Client: The target is the YbaB/EbfC DNA-binding family protein from Mycolicibacterium thermoresistibile.

Target sequence: MTADRPVSGLPHLLGEARRFDAAMARARARLTILDDALDELGAVRGRAASPCGHAAAEVDHTGCLIGLTLTPAAARLDPGRVGDLIVETSTAAVQDLHRRRCRSVRELIAQLGVN

Starting antibody Fv: VH: QVQLQQPGAELVKPGASVKLSCKASGYTFTVYFMHWVKQRPGRGLEWIGRIIPFLDATKYNEKFKSKATLTVDKPSSTAYMQLSSLTSEDSAVYYCARDDDYSDGGDFYWGQGTTLTVSS VL: QAVVTQESALTTSPGETVTLTCRSSTGAVTTRNYANWVQEKPDHLFTGLIGGTNNRVPGVPARFSGSLIGDKAALTITGAQTEDEAIYFCALRSRGRWVFGGGTKLTVL

Backbone model:
Amino acid sequence: MTADRPVSGLPHLLGEARRFDAAMARARARLTILDDALDELGAVRGRAASPCGHAAAEVDHTGCLIGLTLTPAAARLDPGRVGDLIVETSTAAVQDLHRRRCRSVRELIAQLGVN
Amino acid sequence: QVQLQQPGAELVKPGASVKLSCKASGYTFTVYFMHWVKQRPGRGLEWIGRIIPFLDATKYNEKFKSKATLTVDKPSSTAYMQLSSLTSEDSAVYYCARDDDYSDGGDFYWGQGTTLTVSS
Amino acid sequence: QAVVTQESALTTSPGETVTLTCRSSTGAVTTRNYANWVQEKPDHLFTGLIGGTNNRVPGVPARFSGSLIGDKAALTITGAQTEDEAIYFCALRSRGRWVFGGGTKLTVL
């Protein structure tokens, strides 16, 4: 085994390499947290039911309507009333989506250690 | 060279709390995710949560959010999991496992586990 | 929430090729799920085999390989050996959370 460790050069270079590796590992950890949060945001859904119980709506993360349920009892309402109910319920689902997205963003900021 | 040292067993009474430890060595503790996993006989494995020590940032399985609390002591390179309000359902083997995020998917390096027995 | 499903048991013979599968209740398994395969031998001895779908952990024998087959993650043991008799768990990551399958007991006769 050779004793060819330079006194001043090699320990300094190894120390700098260790600091670089640690900085890279911290950056990768933050990117992992961010990447997982982006997947979570893409999976968020908004949901609402009308107060009368005749309609329920679901929207995807873009606010696009992906589910609408009307009870059989809704058929006894006049068509204009049903139309208003659908618009109101869908709007409430989008509002629910917004609240859930805001919560997810706050959690992300806390995870990343940003004030 | 990576080692995760866990106590072999803990015996506790229902209603109490316990703090399970996982002492890490052989790597830079602060910059890798530490995971906790529950194993009951015949029930397979359940992921409890993880912590990244330099941020103290945690994420939990929803099932365990009110049961488990993950912390670290950075100077001693030790991860902790506290389990509260213990019942017989909490009797299990609990593992710590280090995630190696260099490989993009995590290669889990496992501790030997702590057998927790909750008994009157 | 997500349920990860594996075969409960499989039987093979030394020298045969066996494939274990891992399915998600929420949809197709992709590389974004970072499928992880872990071997459990008696007395709670856990050994990581595969991470990130197909990355063999250093030191793991080359007969172990990971892949995606259709909508599932797969662990293939090419030329099974008697020492491969164990329980094999898969784990899938989604949105920063991991879900383990129920495990496959592999018997090598």

Consultant: The structures and binding outcomes here are all computer predictions, not measurements.

Client: Numbering each chain sequentially, what happens with glutamine in place of heavy Leu55 and threonine in place of heavy Ala57?

Consultant: Predicted binding is sharply reduced. In the starting design, our reference, these CDR-H2 residues rest against the target: Leu55 on Arg30 and Leu112, Ala57 on Gln111. The model cannot place the variant reliably. Polar groups may suit this partly greasy patch poorly.

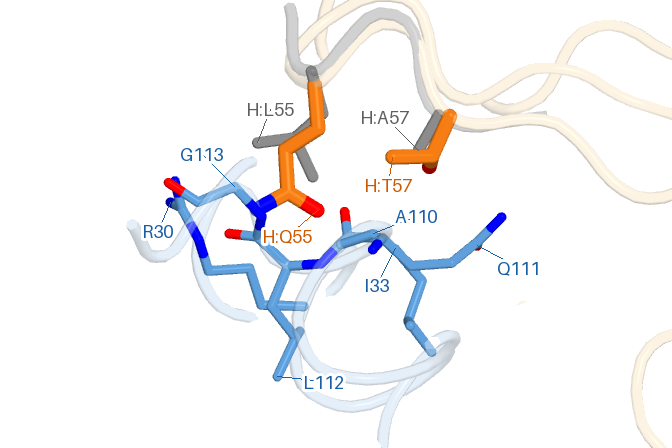
Heavy Leu55 to glutamine and Ala57 to threonine, overlaid on the reference pose near target Arg30, Gln111 and Leu112, with old side chains gray, new ones orange and target residues blue. Each close-up shows one of several predicted models, with close polar atoms joined by dashes; the discussion ignores those that don't recur across predictions.

Client: What about lysine in place of heavy Phe54, asparagine in place of heavy Leu55 and alanine in place of heavy Thr58?

Consultant: That ranks far lower, with no dependable pose. The reference's Phe54 lies against target Arg26, Ala29 and Arg30, so lysine plausibly trades good packing for repulsion. Thr58 bonds to target Gln111 through its backbone, which alanine could in principle also do.

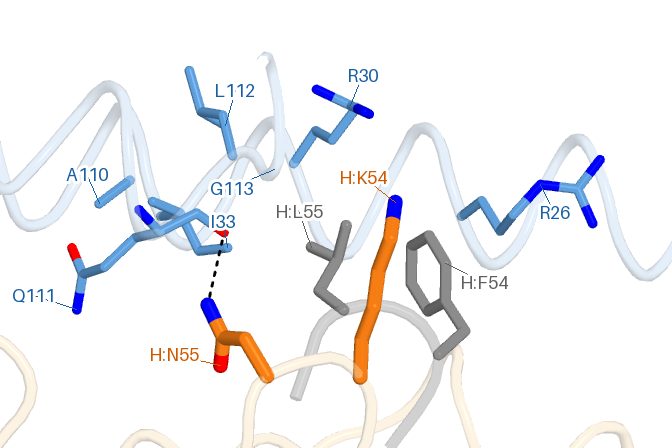
Heavy Phe54 to lysine and Leu55 to asparagine, near target Arg26, Arg30 and Leu112.

Client: Suppose the heavy chain has leucine in place of Phe33, arginine in place of Phe54 and glutamate in place of Leu55?

Consultant: Computed binding goes down steeply. Phe33, in CDR-H1, normally covers target Ala29, Thr32 and Ile33. The new arrangement is uncertain, but shrinking that side chain while charging two others probably disrupts a hydrophobic cluster.

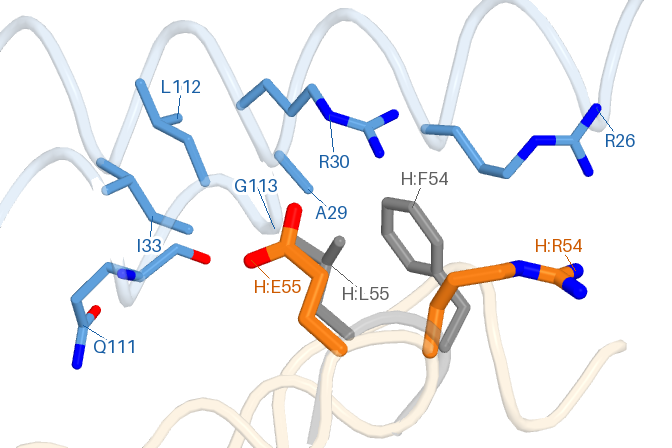
Heavy Phe54 to arginine and Leu55 to glutamate, superimposed on the reference pose by target Arg26, Ala29 and Arg30.

Client: And threonine in place of heavy Ile52, with tyrosine in place of light Arg93?

Consultant: By the model, it is much less likely to bind. In the reference, Ile52 touches target Ala29, and Arg93 of CDR-L3 forms a salt bridge with target Asp36. No trustworthy pose emerges; the lost charge pair, the smaller polar threonine or both could be responsible.

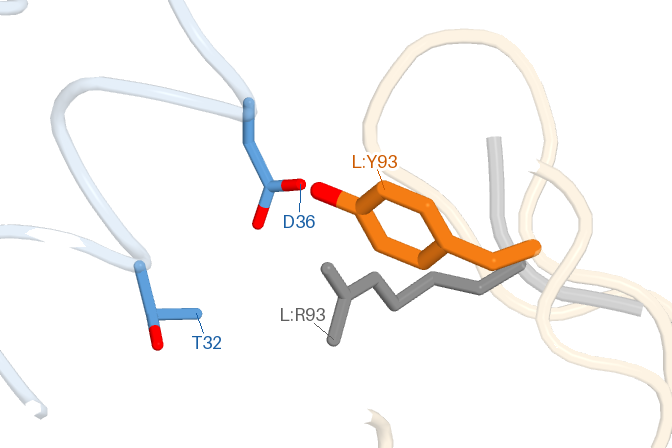
Light Arg93 to tyrosine, overlaid on the reference pose beside target Thr32 and Asp36.

Client: How about serine in place of heavy Leu55 and leucine in place of light Arg95?

Consultant: This ranks far below the reference, and its placement is unresolved. Arg95 originally lies along target Asp39, Glu40 and Ala43, a mostly acidic surface that leucine may fit badly. Serine also gives up Leu55's nonpolar bulk, so the causes are entangled.

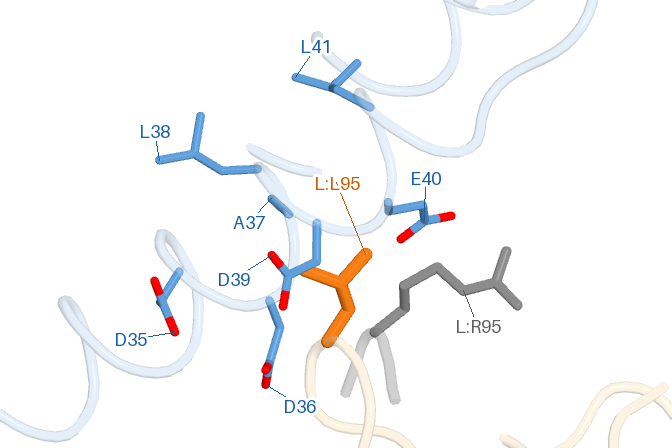
Light Arg95 to leucine, set on the reference pose near target Asp36, Asp39 and Glu40.

Client: What does lysine in place of heavy Thr58 do, alongside arginine in place of heavy Asp104?

Consultant: Predicted binding is improved, and this becomes the reference. Lys58 keeps the backbone hydrogen bond to target Gln111. In CDR-H3, Asp104 had no lasting contact, whereas arginine grazes target Leu31, Thr32 and Asp35. Reversing the charge near an acidic stretch may help, though neither substitution appears alone.

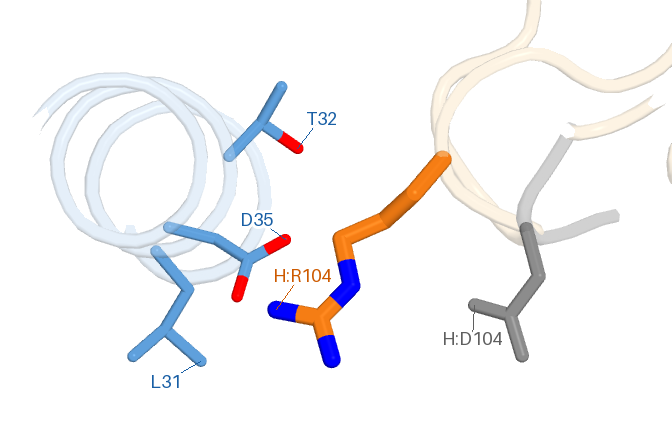
Heavy Asp104 to arginine, beside target Leu31, Thr32 and Asp35.

Client: Take threonine in place of heavy Arg50, methionine in place of light Arg32 and lysine in place of light Arg95.

Consultant: Computed binding drops a long way, leaving no reliable pose. In the reference, Arg50 brushes target Ile33 and Gln111, and Arg32 of CDR-L1 pairs with Asp35 and Asp39. Lysine preserves the charge at 95, but losing the other two positive charges may be costly on this acidic face.

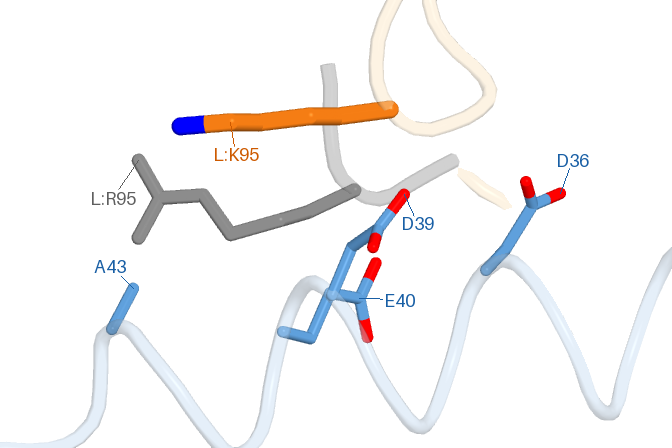
Light Arg95 to lysine, with target Asp39, Glu40 and Ala43.

Client: What of arginine in place of heavy Tyr102, asparagine in place of light Arg32 and glycine in place of light Arg95?

Consultant: It ranks higher and takes over as the reference. Gly95 replaces side-chain packing with a backbone hydrogen bond to target Asp39, perhaps by letting the loop settle closer. The other changes look unfavorable: Asn32 loses the salt bridges, Arg102 puts positive charge near target Arg28 where tyrosine had nestled, and heavy Lys58 loses its bond to Gln111. The contacts explain the gain poorly.

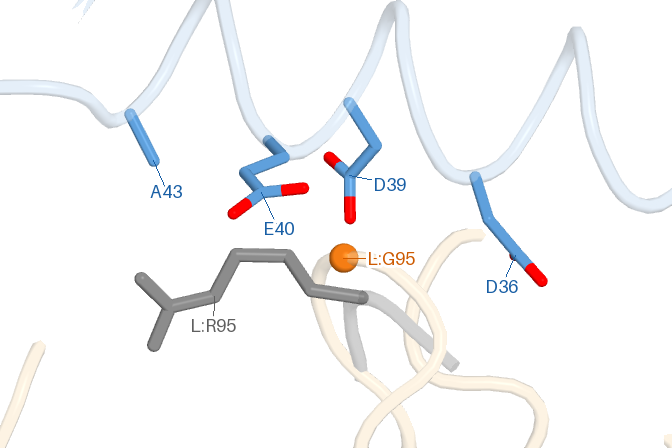
Light Arg95 to glycine, near target Asp36, Asp39 and Glu40.

Client: And asparagine in place of light Arg93, with aspartate in place of light Gly95?

Consultant: Predicted binding is greatly reduced. The reference uses these positions for a salt bridge to target Asp36 and the backbone bond to Asp39. The variant's pose is uncertain, but removing a positive charge and adding a negative one here probably invites repulsion.

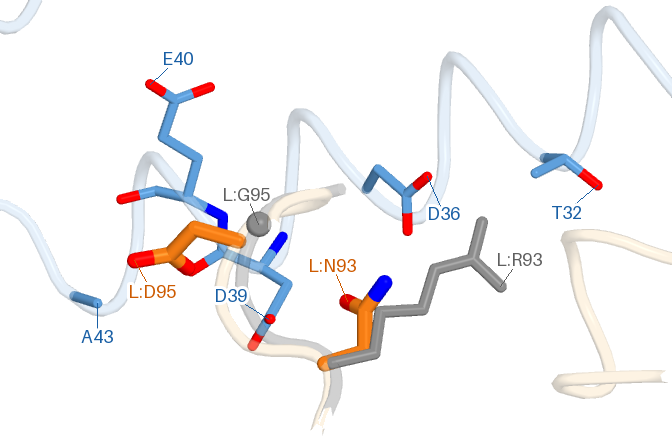
Light Arg93 to asparagine and Gly95 to aspartate, overlaid on the reference pose by target Asp36, Asp39 and Glu40.

Client: What happens with glycine in place of heavy Arg50 and prolines in place of light Ser94 and Arg97?

Consultant: The design ranks much lower and cannot be placed with confidence. In the reference, Arg50 hydrogen-bonds to target Gln111, Ser94 skims Asp39, and Arg97 pairs with Glu40. Both arginines are gone, and the prolines may also distort CDR-L3.

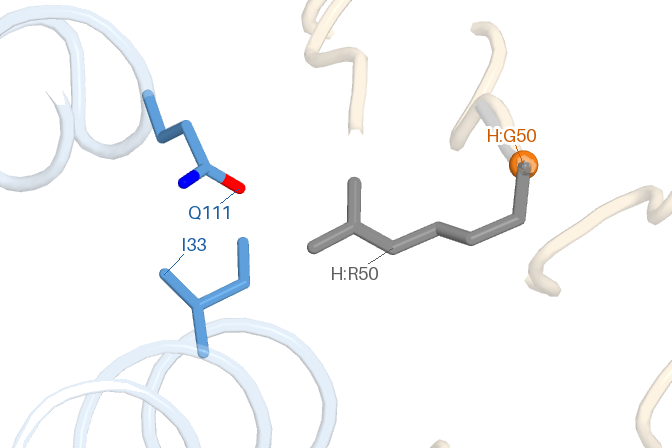
Heavy Arg50 to glycine, superimposed on the reference pose near target Ile33 and Gln111.

Client: Consider glutamine in place of heavy Ile52, isoleucine in place of heavy Leu55 and leucine in place of light Gly95.

Consultant: Computed binding goes down heavily. Gln52 still meets target Ala29 and Ile55 still meets Arg30, but Leu95 lies against Asp39 and Ala43 without the backbone bond. Heavy Arg50 switches from Gln111 to a salt bridge with Asp36, while heavy Phe33 loses Ile33 and heavy Phe54 loses Ala29. The interface seems to shift and loosen.

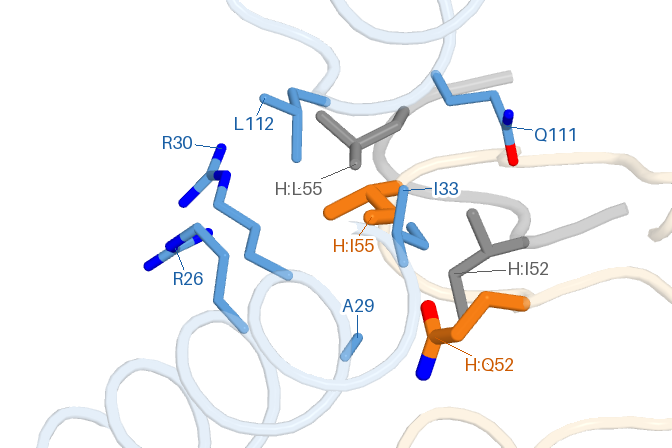
Heavy Ile52 to glutamine and Leu55 to isoleucine, against target Ala29, Arg30 and Ile33.

Client: How does threonine in place of heavy Phe33 fare, with tyrosine in place of light Arg93?

Consultant: It is far less likely to bind, by the model, which finds no convincing arrangement. Threonine probably cannot span target Ala29, Thr32 and Ile33 as the ring does, and tyrosine cannot supply the charge that pairs with Asp36.

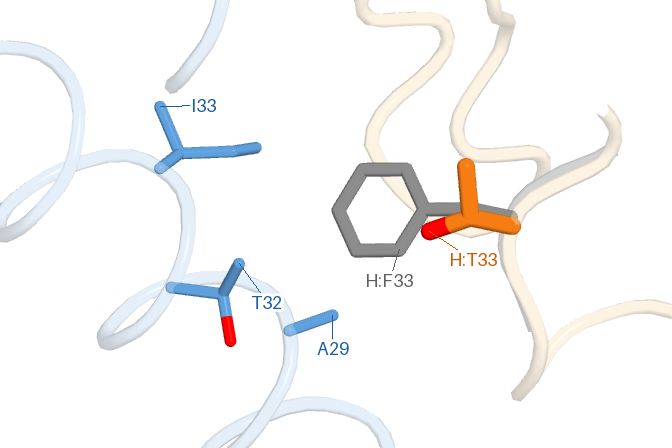
Heavy Phe33 to threonine, set on the reference pose over target Ala29, Thr32 and Ile33.

Client: And methionine in place of heavy Ala57, plus tyrosine in place of heavy Lys59?

Consultant: Predicted binding is reduced. Methionine reaches beyond target Gln111 to Ile33 and Leu112, but Tyr59 only brushes Glu40 and Gln111, forfeiting lysine's salt bridge to Glu40. Heavy Arg50 and Arg104 move their bonds to Asp36 and Asp39 respectively, and light Gly95 loses its backbone bond. The extra packing apparently fails to compensate.

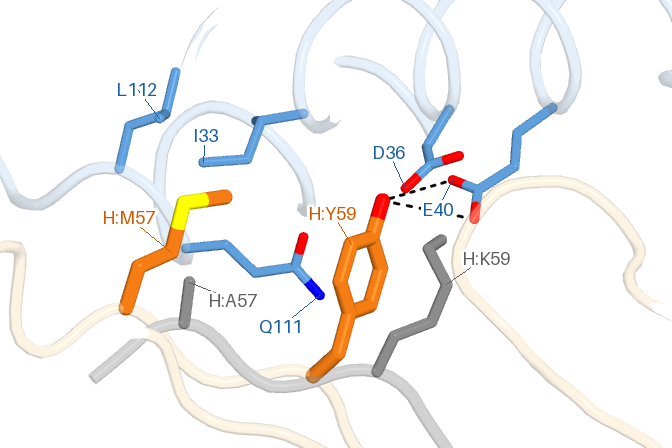
Heavy Ala57 to methionine and Lys59 to tyrosine, near target Ile33, Glu40, Gln111 and Leu112.

Client: What about glycine in place of heavy Phe33 and alanine in place of light Ser94?

Consultant: This ranks lower. Alanine grazes target Asp39 as serine did, while glycine gives up all the ring's contacts, the likelier cause. Heavy Ile52 picks up target Ile33, perhaps softening the loss. Heavy Glu62 and Lys65 also approach matching charges on target Glu107 and Arg103.

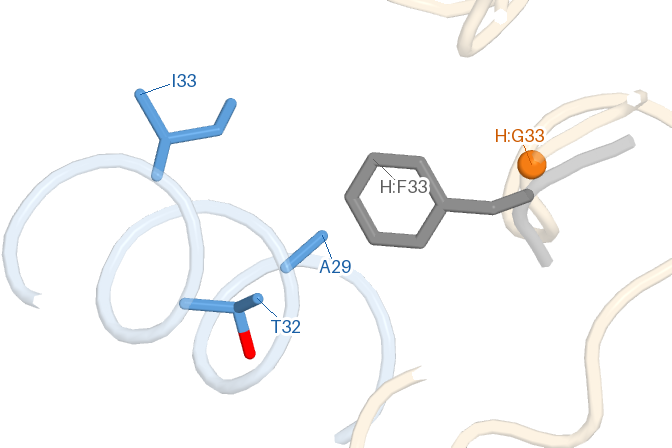
Heavy Phe33 to glycine, opposite target Ala29, Thr32 and Ile33.

Client: Take leucine in place of heavy Ile52, asparagine in place of heavy Asp99 and valine in place of light Ala35.

Consultant: Computed binding goes up, making this the reference. Leu52 retains the contact with target Ala29, and positions 99 and 35 have no stable target contact before or after. Light Asn32 gains a hydrogen bond to Asp39, and light Arg93 adds Asp35 and Asp39 as partners, although heavy Phe54 loses Ala29 and heavy Arg104 loses its salt bridge to Asp35. The benefit may be indirect, through loop shape or reduced negative charge.

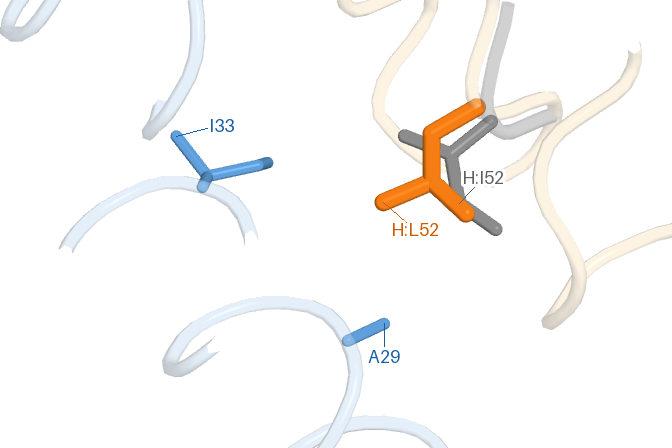
Heavy Ile52 to leucine, beside target Ala29 and Ile33.

Client: Suppose the heavy chain has tyrosine in place of Phe54, alanine in place of Lys58 and aspartate in place of Arg104?

Consultant: It ranks far lower. Tyrosine hydrogen-bonds to target Arg26 and the Ala22 backbone, but leaves Arg30 for Ala25. Position 58 still skims Gln111, and Asp104 has no lasting contact, where arginine sat near target Arg28. Heavy Val31 loses Ala25, heavy Phe33 loses Ala29, and heavy Arg50 loses its Gln111 bond. Displaced packing and lost positive charge may outweigh the new bonds.

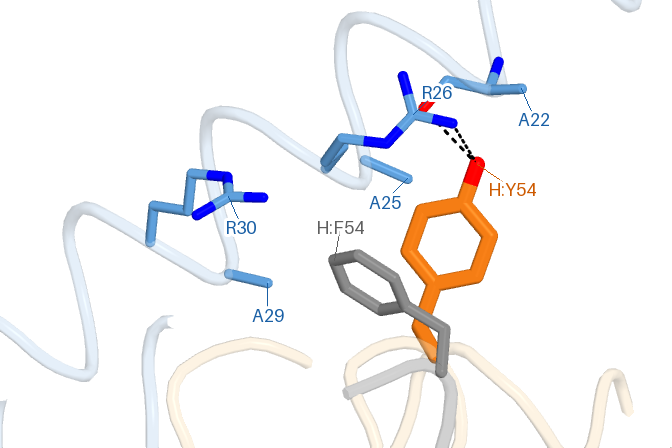
Heavy Phe54 to tyrosine, among target Ala22, Ala25, Arg26 and Arg30.

Client: Which design is best overall, and what does this target want?

Consultant: The best carries heavy Leu52, Lys58, Asn99, Arg102 and Arg104, with light Asn32, Val35 and Gly95. It ranks far above the start, with a confidently modelled interface.

Final sequence: VH: QVQLQQPGAELVKPGASVKLSCKASGYTFTVYFMHWVKQRPGRGLEWIGRILPFLDAKKYNEKFKSKATLTVDKPSSTAYMQLSSLTSEDSAVYYCARNDDRSRGGDFYWGQGTTLTVSS VL: QAVVTQESALTTSPGETVTLTCRSSTGAVTTNNYVNWVQEKPDHLFTGLIGGTNNRVPGVPARFSGSLIGDKAALTITGAQTEDEAIYFCALRSGGRWVFGGGTKLTVL

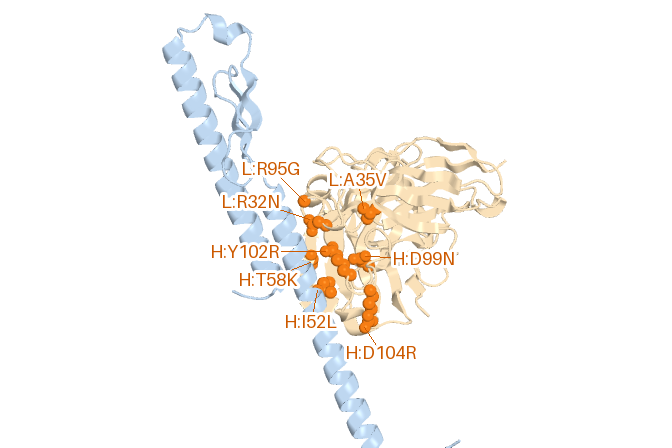
The final complex, with the target pale blue, the binder pale orange and side chains differing from the start as orange spheres.

Consultant: The predictions favor hydrophobic heavy-chain residues along the target's helix from Ala25 to Ile33: Val31, Phe33, Leu52, Phe54 and Leu55. Heavy Arg50 and a small Ala57 meet target Gln111.

The acidic surface favors well-placed positive charge. Light Arg93 pairs with target Asp35, Asp36 and Asp39, heavy Arg102 with Asp36, heavy Lys59 and light Arg97 with Glu40, and heavy Lys65 with Glu107. Not every arginine is needed: light Asn32 and the backbones of Gly95 and Gly96 hydrogen-bond to Asp39.

The predictions argue against shrinking heavy Phe33, putting polar residues at heavy 52, 54 or 55, removing heavy Arg50, heavy Lys59 or light Arg93, and placing leucine or aspartate at light 95. Because substitutions always come in groups, these are patterns across designs rather than isolated effects.